Biochemist: The target is the small subunit of nitrite reductase [NAD(P)H] from Gammaproteobacteria.

Target sequence: MTTTTNKAWRTICKATELVKDSGISALIANSAGEDEQIAIFHIPNSEEKIYAVGNYDPIGQANVLYRGLVGCIDDEPVVSSPLYKQHYSLKTGRCLQEDQTIAVYDIRIENEQVQLFY

Starting nanobody, numbered sequentially along the chain: EVQLVESGGGLVKPGGSLRLSCAASGFTVGSGVDFWFRQAPGKEREFVSAILWAGSTYYADSVKGRFTISRDNAKNSLYLQMNSLRAEDTAVYYCVTQELRDGRAYPYWGQGTLVTVSS

Modelled complex:
Amino acid sequence: MTTTTNKAWRTICKATELVKDSGISALIANSAGEDEQIAIFHIPNSEEKIYAVGNYDPIGQANVLYRGLVGCIDDEPVVSSPLYKQHYSLKTGRCLQEDQTIAVYDIRIENEQVQLFY
Amino acid sequence: EVQLVESGGGLVKPGGSLRLSCAASGFTVGSGVDFWFRQAPGKEREFVSAILWAGSTYYADSVKGRFTISRDNAKNSLYLQMNSLRAEDTAVYYCVTQELRDGRAYPYWGQGTLVTVSS
């Protein structure tokens, strides 16, 4: 089954709802009409400043990444799983230690709004 | 049944160029993050490049400025343009694409294409 064609930048919250150097969770409706949990990280001192990943940790098999610790490994911004300490790139979703990946979404702050491309 | 087929690998001299292609079937590229990884003999697989749905691109430091990832949605294909090749770029190159379901990313790996950079 193919996905729908209508991806767009959509406002999901105000910038004032972000928590500095920490994760928040959000629920979005994907192109198939199903709910997806995402984790949003606001890291003002990083190059991209804001990152969005899937909240599901494939190693821990749970929706927990928003509670993960943010850090930097070899100049790569990461979130560390709260369950098993795997490091996932906030830029690309690759796991630095294993062949697992997580979802990553394009995200931006425009006019005080947090916008996700989905 | 998802299939990814890499092509475009081969033997090239240092300083040369190659363009790798990855054709997807049974699946539409760009629904998640698309990647290139590589694995040199005796080494672990390493990240090369990624492209996101909106077109943002990322590169390993070792290839920045020399490699360019791109995607052609009409051809359901992913590409890696490799310029200024060095002996250290010798590796099997894999394309990886993701299917997103329920906030989970399911990666699919191609079979790999060999790039050899040698005098």
């Amino acid at each position: 089954m193919t996905t729908t064609t209508n991806k767009a930048w959509r406002t999901i919250c105000k910038a004032t709802e972000l928590v500095k150097d920490s994760g928040i969770s959000a629920l979005i409706a994907n192109s198939a009409g199903e709910d997806e949990q995402i984790a949003i990280f606001h890291i003002p001192n990083s190059e991209e400043k804001i990152y969005a990943v899937g909240n599901y940790d494939p190693i821990g098999q749970a929706n927990v990444l928003y509670r993960g610790l943010v850090g930097c490994i070899d100049d790569e911004p990461v979130v560390s799983s709260p369950l098993y300490k795997q490091h996932y790139s906030l830029k690309t979703g690759r796991c630095l230690q294993e062949d697992q990946t997580i979802a990553v979404y394009d995200i931006r702050i425009e006019n005080e709004q947090v916008q996700l491309f989905y | 049944e998802v299939q990814l087929v890499e092509s475009g690998g081969g033997l090239v001299k240092p300083g040369g160029s190659l363009r790798l292609s990855c054709a997807a079937s049974g699946f539409t590229v760009g629904s998640g993050v698309d990647f290139w990884f590589r694995q040199a003999p005796g080494k672990e697989r390493e990240f090369v490049s990624a492209i996101l749905w909106a077109g943002s691109t990322y590169y390993a430091d070792s290839v920045k400025g020399r490699f360019t990832i791109s995607r052609d949605n009409a051809k359901n294909s992913l590409y890696l343009q490799m310029n200024s090749l060095r002996a250290e770029d010798t590796a099997v190159y894999y394309c990886v694409t993701q299917e997103l379901r329920d906030g989970r990313a399911y990666p699919y790996w191609g079979q790999g294409t060999l790039v050899t950079v040698s005098s």

Structural biologist: All the structures and mutation effects here are computed predictions, not experimental measurements.

Biochemist: What does the first trial, R104W in the nanobody's CDR3, do?

Structural biologist: It is expected to give a much weaker binder. The arginine rests against target Y56, whereas the tryptophan variant has no reliable predicted placement on the target. The broad, rigid ring may be hard to fit there.

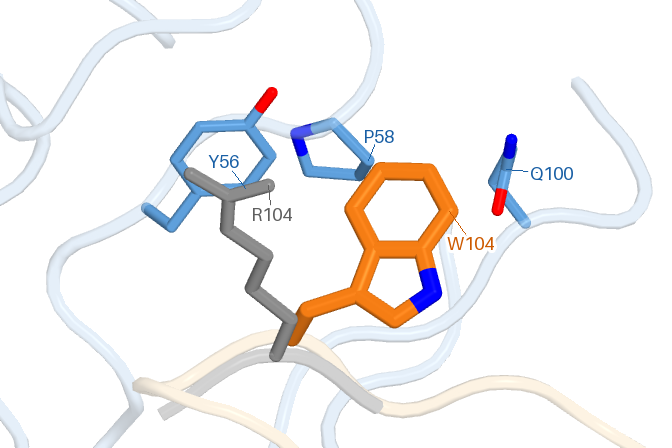
R104W beside target Y56, P58 and Q100, with the old side chain gray, the new one orange and target residues blue. Dashes in these pictures mark polar contacts in a single prediction; only those that persist from model to model count as bonds in the text.

Biochemist: And G103N, next door?

Structural biologist: That too is expected to be a far weaker binder. The glycine only brushes target residues such as E36, Y56 and Y105, and with asparagine the binding mode becomes uncertain. Perhaps the loop needs glycine's small size or backbone freedom.

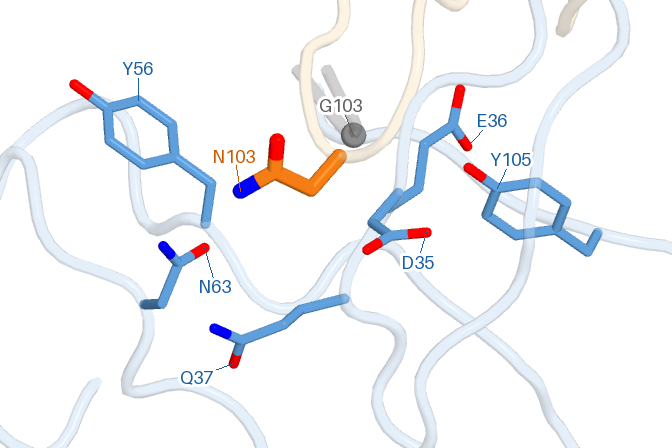
G103N laid onto the template's pose, near target E36, Q37, Y56 and Y105.

Biochemist: What about R104V?

Structural biologist: Predicted binding is about unchanged, so the starting design remains our template, the best so far. Valine packs against target Y56 as arginine does, suggesting that this contact needs no positive charge.

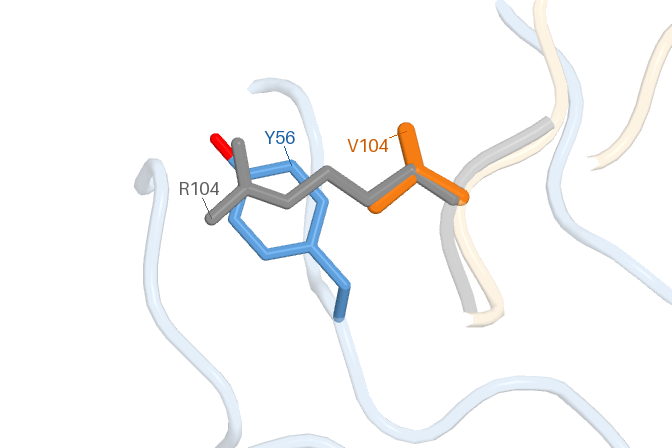
R104V next to target Y56.

Biochemist: How does D102G fare in the same loop?

Structural biologist: A much weaker binder is expected. The aspartate merely grazes target N30, E34 and E36, so its contacts don't explain the loss. The variant cannot be placed with confidence; glycine might leave the loop too flexible.

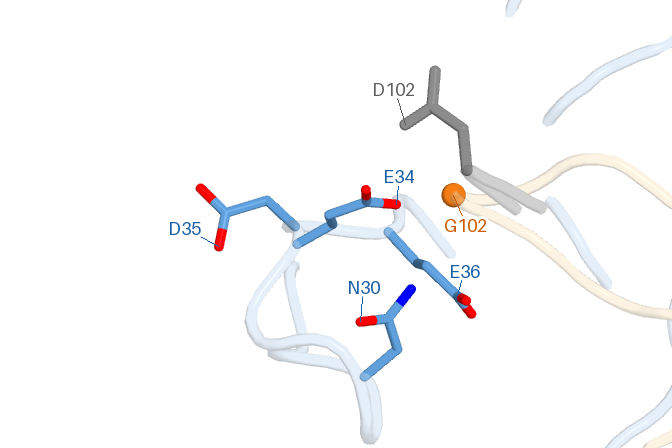
D102G laid onto the template's pose, near target N30, E34, D35 and E36.

Biochemist: Moving to CDR2, what comes of A50L+Y58M?

Structural biologist: The pair is expected to make a far weaker binder. In the template, A50 sits against target T92, and Y58 against target K91 and T92. No dependable complex emerges for the variant. Crowding by leucine and loss of the aromatic ring are both plausible, but this trial cannot separate them.

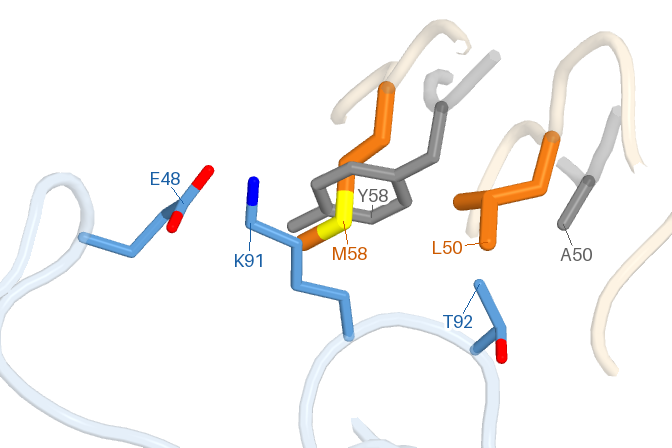
A50L+Y58M with target E48, K91 and T92.

Biochemist: And Y58S by itself?

Structural biologist: It is expected to be a weaker binder. Serine is probably too short to cover target K91 and T92 as the tyrosine ring does, though the modelled arrangement is too uncertain to show its contacts.

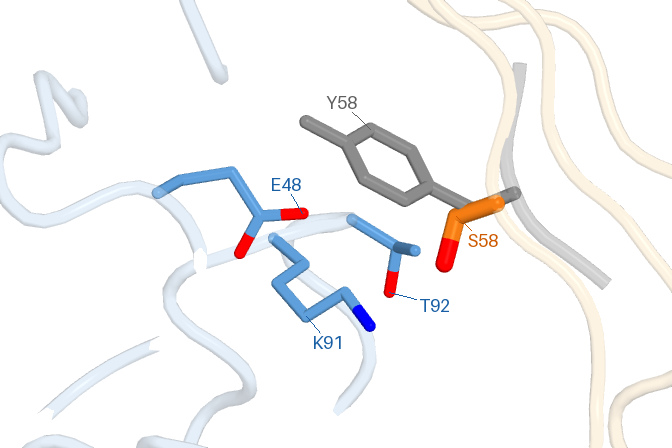
Y58S with target E48, K91 and T92.

Biochemist: Back in CDR3, what does A105L do?

Structural biologist: We expect a much weaker binder. The alanine lies against target I102 and A103, and the leucine variant finds no convincing fit. I would infer room for a methyl group and little more.

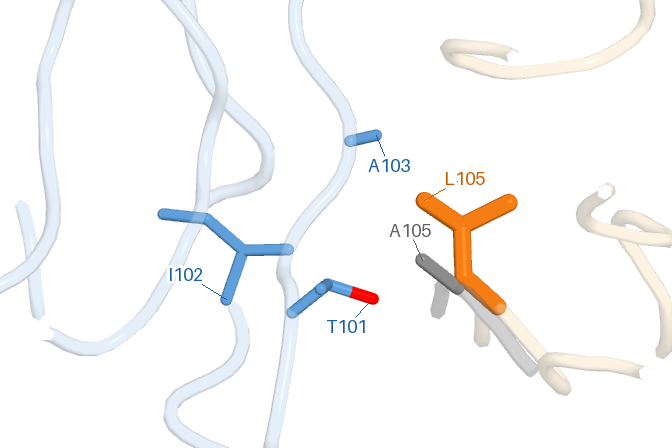
A105L beside target T101, I102 and A103.

Biochemist: What happens with S56R in CDR2?

Structural biologist: This one is expected to be a stronger binder, and it becomes the template. Serine hydrogen-bonds to target D106; arginine instead reaches target E48, packing against it and forming a salt bridge. Its length and positive charge seem to suit this acidic spot. Binder Y58 also gains packing and a hydrogen bond with that glutamate, while binder Q98 loses its hydrogen bond to the backbone of target I102.

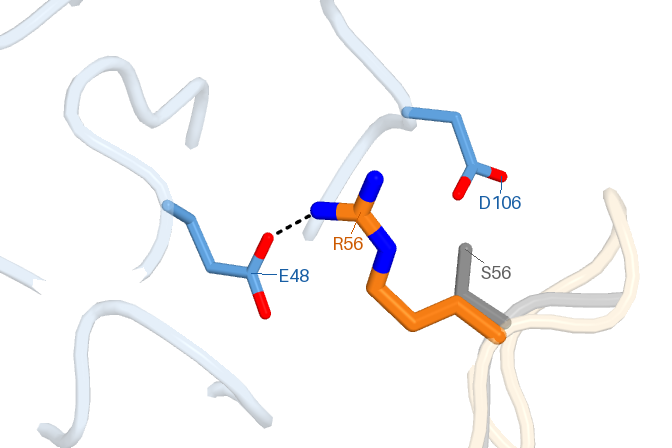
S56R with target E48 and D106.

Biochemist: With R56 in place, what about L100Y in CDR3?

Structural biologist: Again a stronger binder is expected, so the template now carries S56R+L100Y. Tyrosine keeps leucine's packing against target A103 and Y105 and adds a hydrogen bond to the backbone of target V104. Combining a hydrophobic surface with a polar anchor probably helps. Elsewhere, binder W53 picks up target Y105 and Y118, and binder A105 loses touch with target A103.

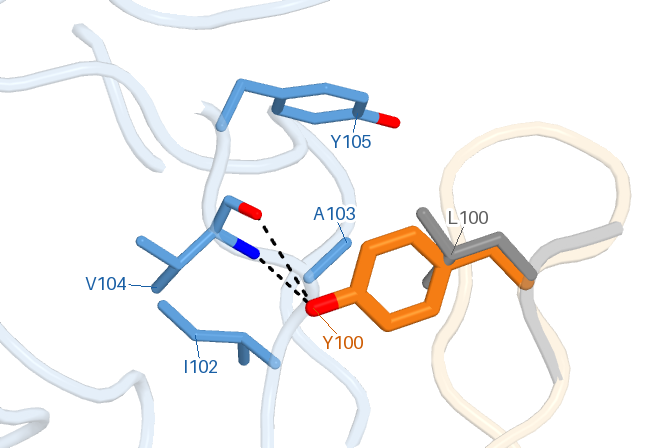
L100Y along target I102, A103, V104 and Y105.

Biochemist: How does Y58E+R104L compare with that template?

Structural biologist: It is expected to be a far weaker binder. Glutamate still packs against target K91 and T92 and even forms a salt bridge with the lysine, but it replaces tyrosine's hydrogen bond to target E48 with a close approach of like charges. Leucine preserves the contact with target Y56. Binder R56 gains a hydrogen bond to the target's K91 backbone, while binder W53 and A54 lose some packing. Repulsion is a reasonable suspect, although neither mutation is tested alone.

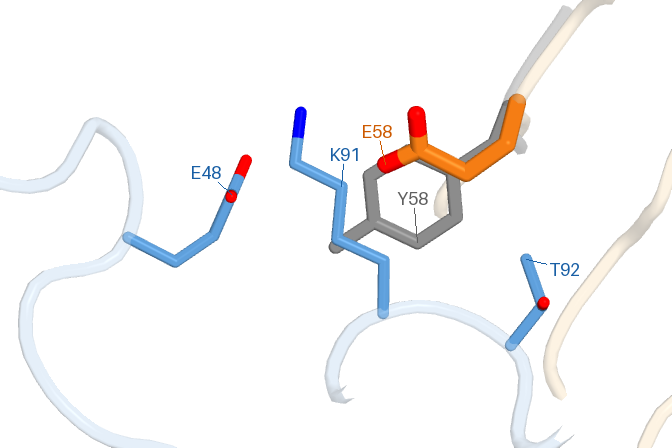
Y58E among target E48, K91 and T92.

Biochemist: What is the effect of L52H in CDR2?

Structural biologist: The expectation is a weaker binder. Histidine touches target D106 as leucine does, but its neighbors rearrange. Binder W53 loses its packing against target K7 and its backbone hydrogen bond to target D106, and binder F47 leaves target T92. New contacts, including a salt bridge from binder R56 to target D106, apparently don't compensate.

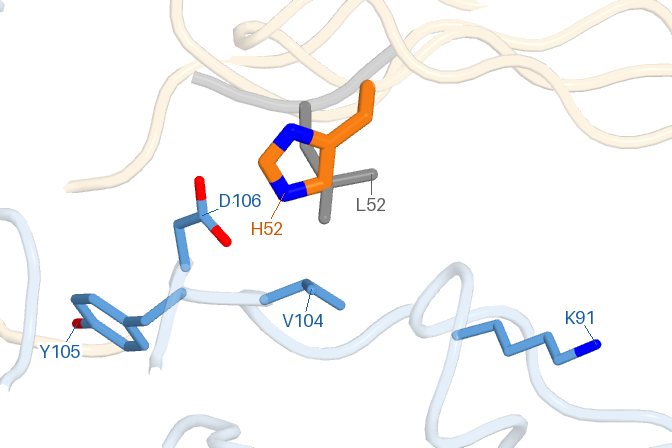
L52H near target K91, V104, Y105 and D106.

Biochemist: And R104M+A105D in CDR3?

Structural biologist: Together they are expected to yield a much weaker binder. The template's R104 and A105 contact target Y56 and I102 respectively, but the variant's position on the target is unresolved. A carboxylate against isoleucine could be costly, though methionine may contribute too.

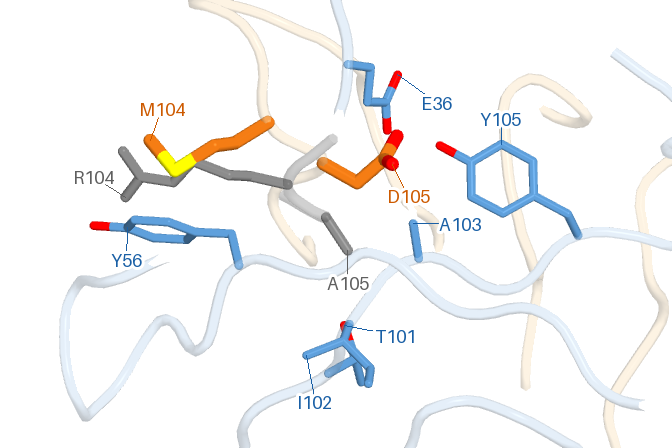
R104M+A105D with target Y56, T101, I102 and A103.

Biochemist: What does F35M do in CDR1?

Structural biologist: It is expected to be a much weaker binder. Phenylalanine spans target T92, R94 and T101, whereas methionine only skims T92. Binder Y58 also loses its hydrogen bond to target E48 and its packing against target T92. The flat ring seems to provide support that a flexible chain cannot.

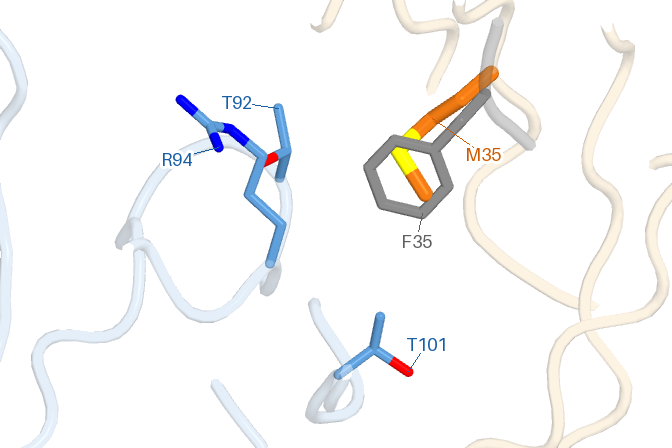
F35M facing target T92, R94 and T101.

Biochemist: Returning to CDR2, how about L52Y?

Structural biologist: Expect a far weaker binder. Beyond leucine's contact with target D106, tyrosine packs against target V104 and Y105 and hydrogen-bonds to the target's K91 backbone. Polar contacts appear elsewhere too. However, binder R45 loses its salt bridge to target D99, binder F35 leaves target T101, and binder F47 leaves target R94. The larger ring may gain local contacts by tilting the rest of the nanobody away.

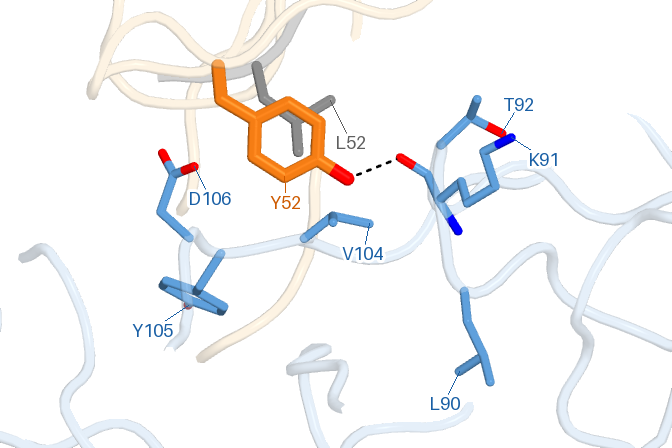
L52Y among target K91, T92, V104, Y105 and D106.

Biochemist: What about G30R+A54L, across CDR1 and CDR2?

Structural biologist: That variant is expected to be a stronger binder, and both mutations join the template. Leucine retains alanine's backbone hydrogen bond to target D106 and its packing against target D106 and F117, and extends to target W9. Binder A105 regains target A103, while binder W53 gives up its contacts with target Y105, D106 and Y118. Binder position 30 makes no lasting contact as either residue. Better coverage of the aromatic patch is thus an attractive explanation, but the trial doesn't isolate it.

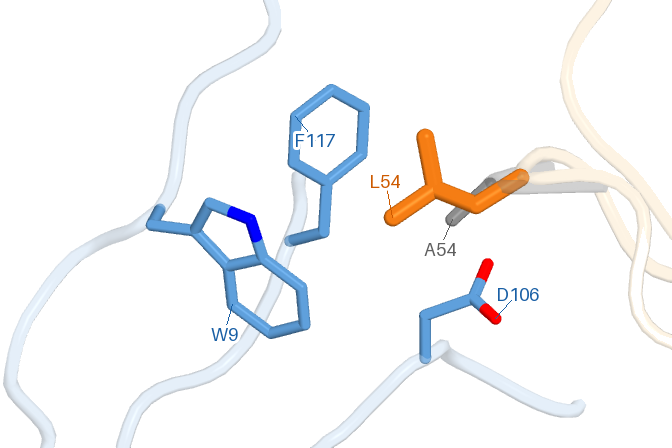
A54L beside target W9, D106 and F117.

Biochemist: On that template, what does W53Q do?

Structural biologist: It is expected to be about as strong a binder, and the template keeps tryptophan. Packing against target K7 and F117 gives way to a hydrogen bond with that lysine, perhaps a fair exchange. Binder L52 also loses contact with target V104, and binder D102 comes near the like-charged target E36.

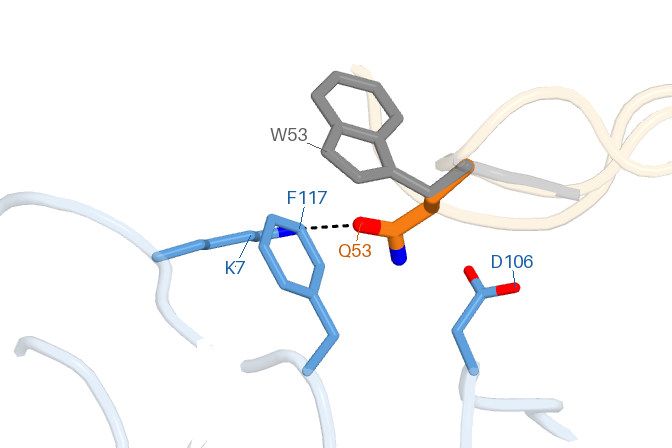
W53Q with target K7, D106 and F117.

Biochemist: How does Y58R+R104T turn out?

Structural biologist: A far weaker binder is expected. The template's Y58 hydrogen-bonds to target E48 and nestles against target E48, K91 and T92, while its R104 meets target Y56. The variant gives no trustworthy structure of the complex, so I cannot say which contacts survive or which mutation matters more.

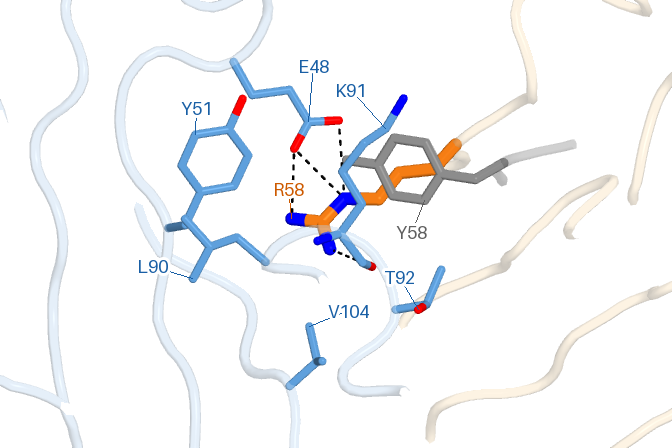
Y58R surrounded by target E48, Y51, K91 and T92.

Biochemist: And Y58K+R101N?

Structural biologist: This pair is also expected to be a much weaker binder. The template's R101, in CDR3, scarcely reaches target E36, while its Y58 is well engaged with target E48, K91 and T92. The variant's binding geometry is unclear. Loss of the ring would fit the Y58S result, but asparagine could also disturb CDR3.

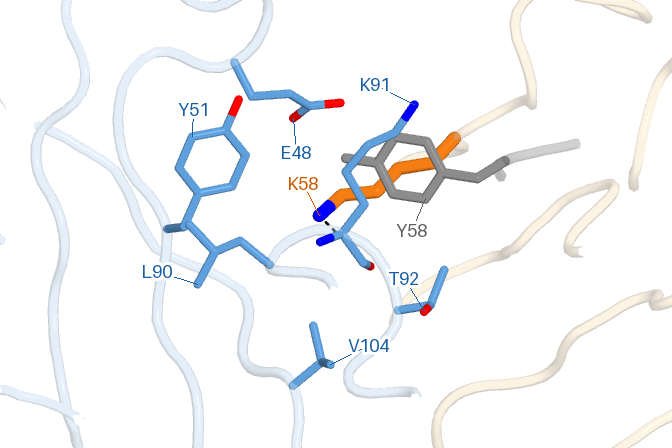
Y58K surrounded by target E48, Y51, K91 and T92.

Biochemist: What happens with S31Y in CDR1?

Structural biologist: We expect a binder of similar strength, so the template stays. Serine has no consistent partner, whereas tyrosine packs against target K7 and Y105 and hydrogen-bonds to the backbone of target F117. Binder W53 loses its own contact with target K7, which may offset the gain.

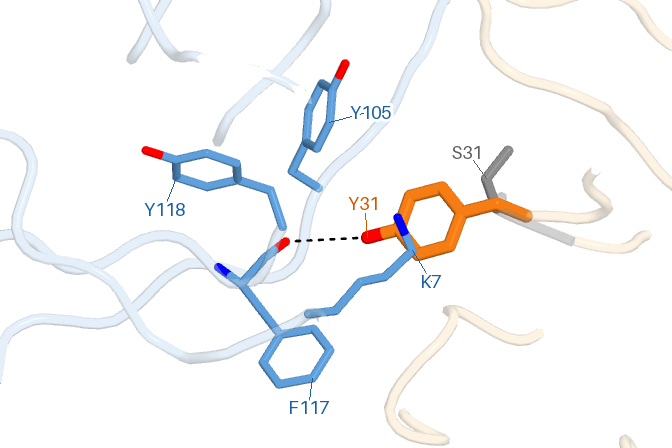
S31Y near target K7, Y105, F117 and Y118.

Biochemist: Which design ranks best overall?

Structural biologist: The one carrying G30R+A54L+S56R+L100Y. It is expected to be a much stronger binder than the starting nanobody, and its interface is predicted with confidence.

Its sequence is: EVQLVESGGGLVKPGGSLRLSCAASGFTVRSGVDFWFRQAPGKEREFVSAILWLGRTYYADSVKGRFTISRDNAKNSLYLQMNSLRAEDTAVYYCVTQEYRDGRAYPYWGQGTLVTVSS

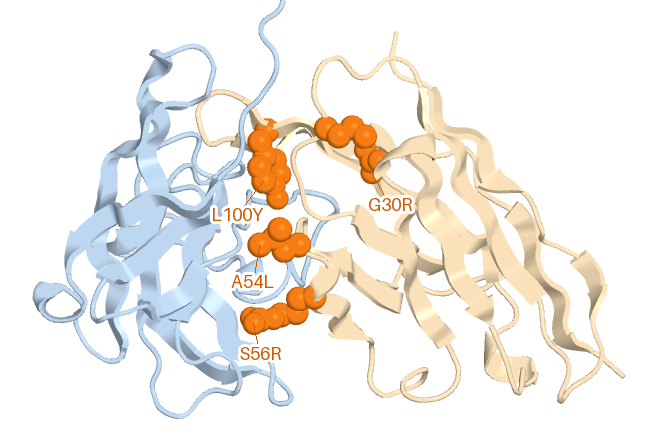
The whole final complex, with the target pale blue, the binder pale orange and the side chains that differ from the start as orange spheres.

Biochemist: So what does this target want from a binder?

Structural biologist: The predictions favor aromatic rings around target T92: phenylalanine at binder position 35 and tyrosine at 58, which also hydrogen-bonds to target E48. They favor arginine at binder 56 to pair with that glutamate, and tyrosine at binder 100 to pack along target A103 and Y105 while bonding to the backbone between them. Leucine is preferred to histidine or tyrosine at binder 52. Leucine at binder 54, tested only alongside G30R, appears to suit target W9 and F117. The nanobody's framework takes part too, with R45 and W109 on target D99, and F47 on target T92 and R94.

In the binder's CDR3, the predictions favor keeping D102, G103 and a small A105, while position 104 accepts arginine or valine but not tryptophan. Binder positions 31 and 53 tolerate the alternatives tried. The models argue against removing the rings at binder 35 and 58, probably against placing an acid beside target E48, and against adding local contacts at the expense of those across the rest of the interface.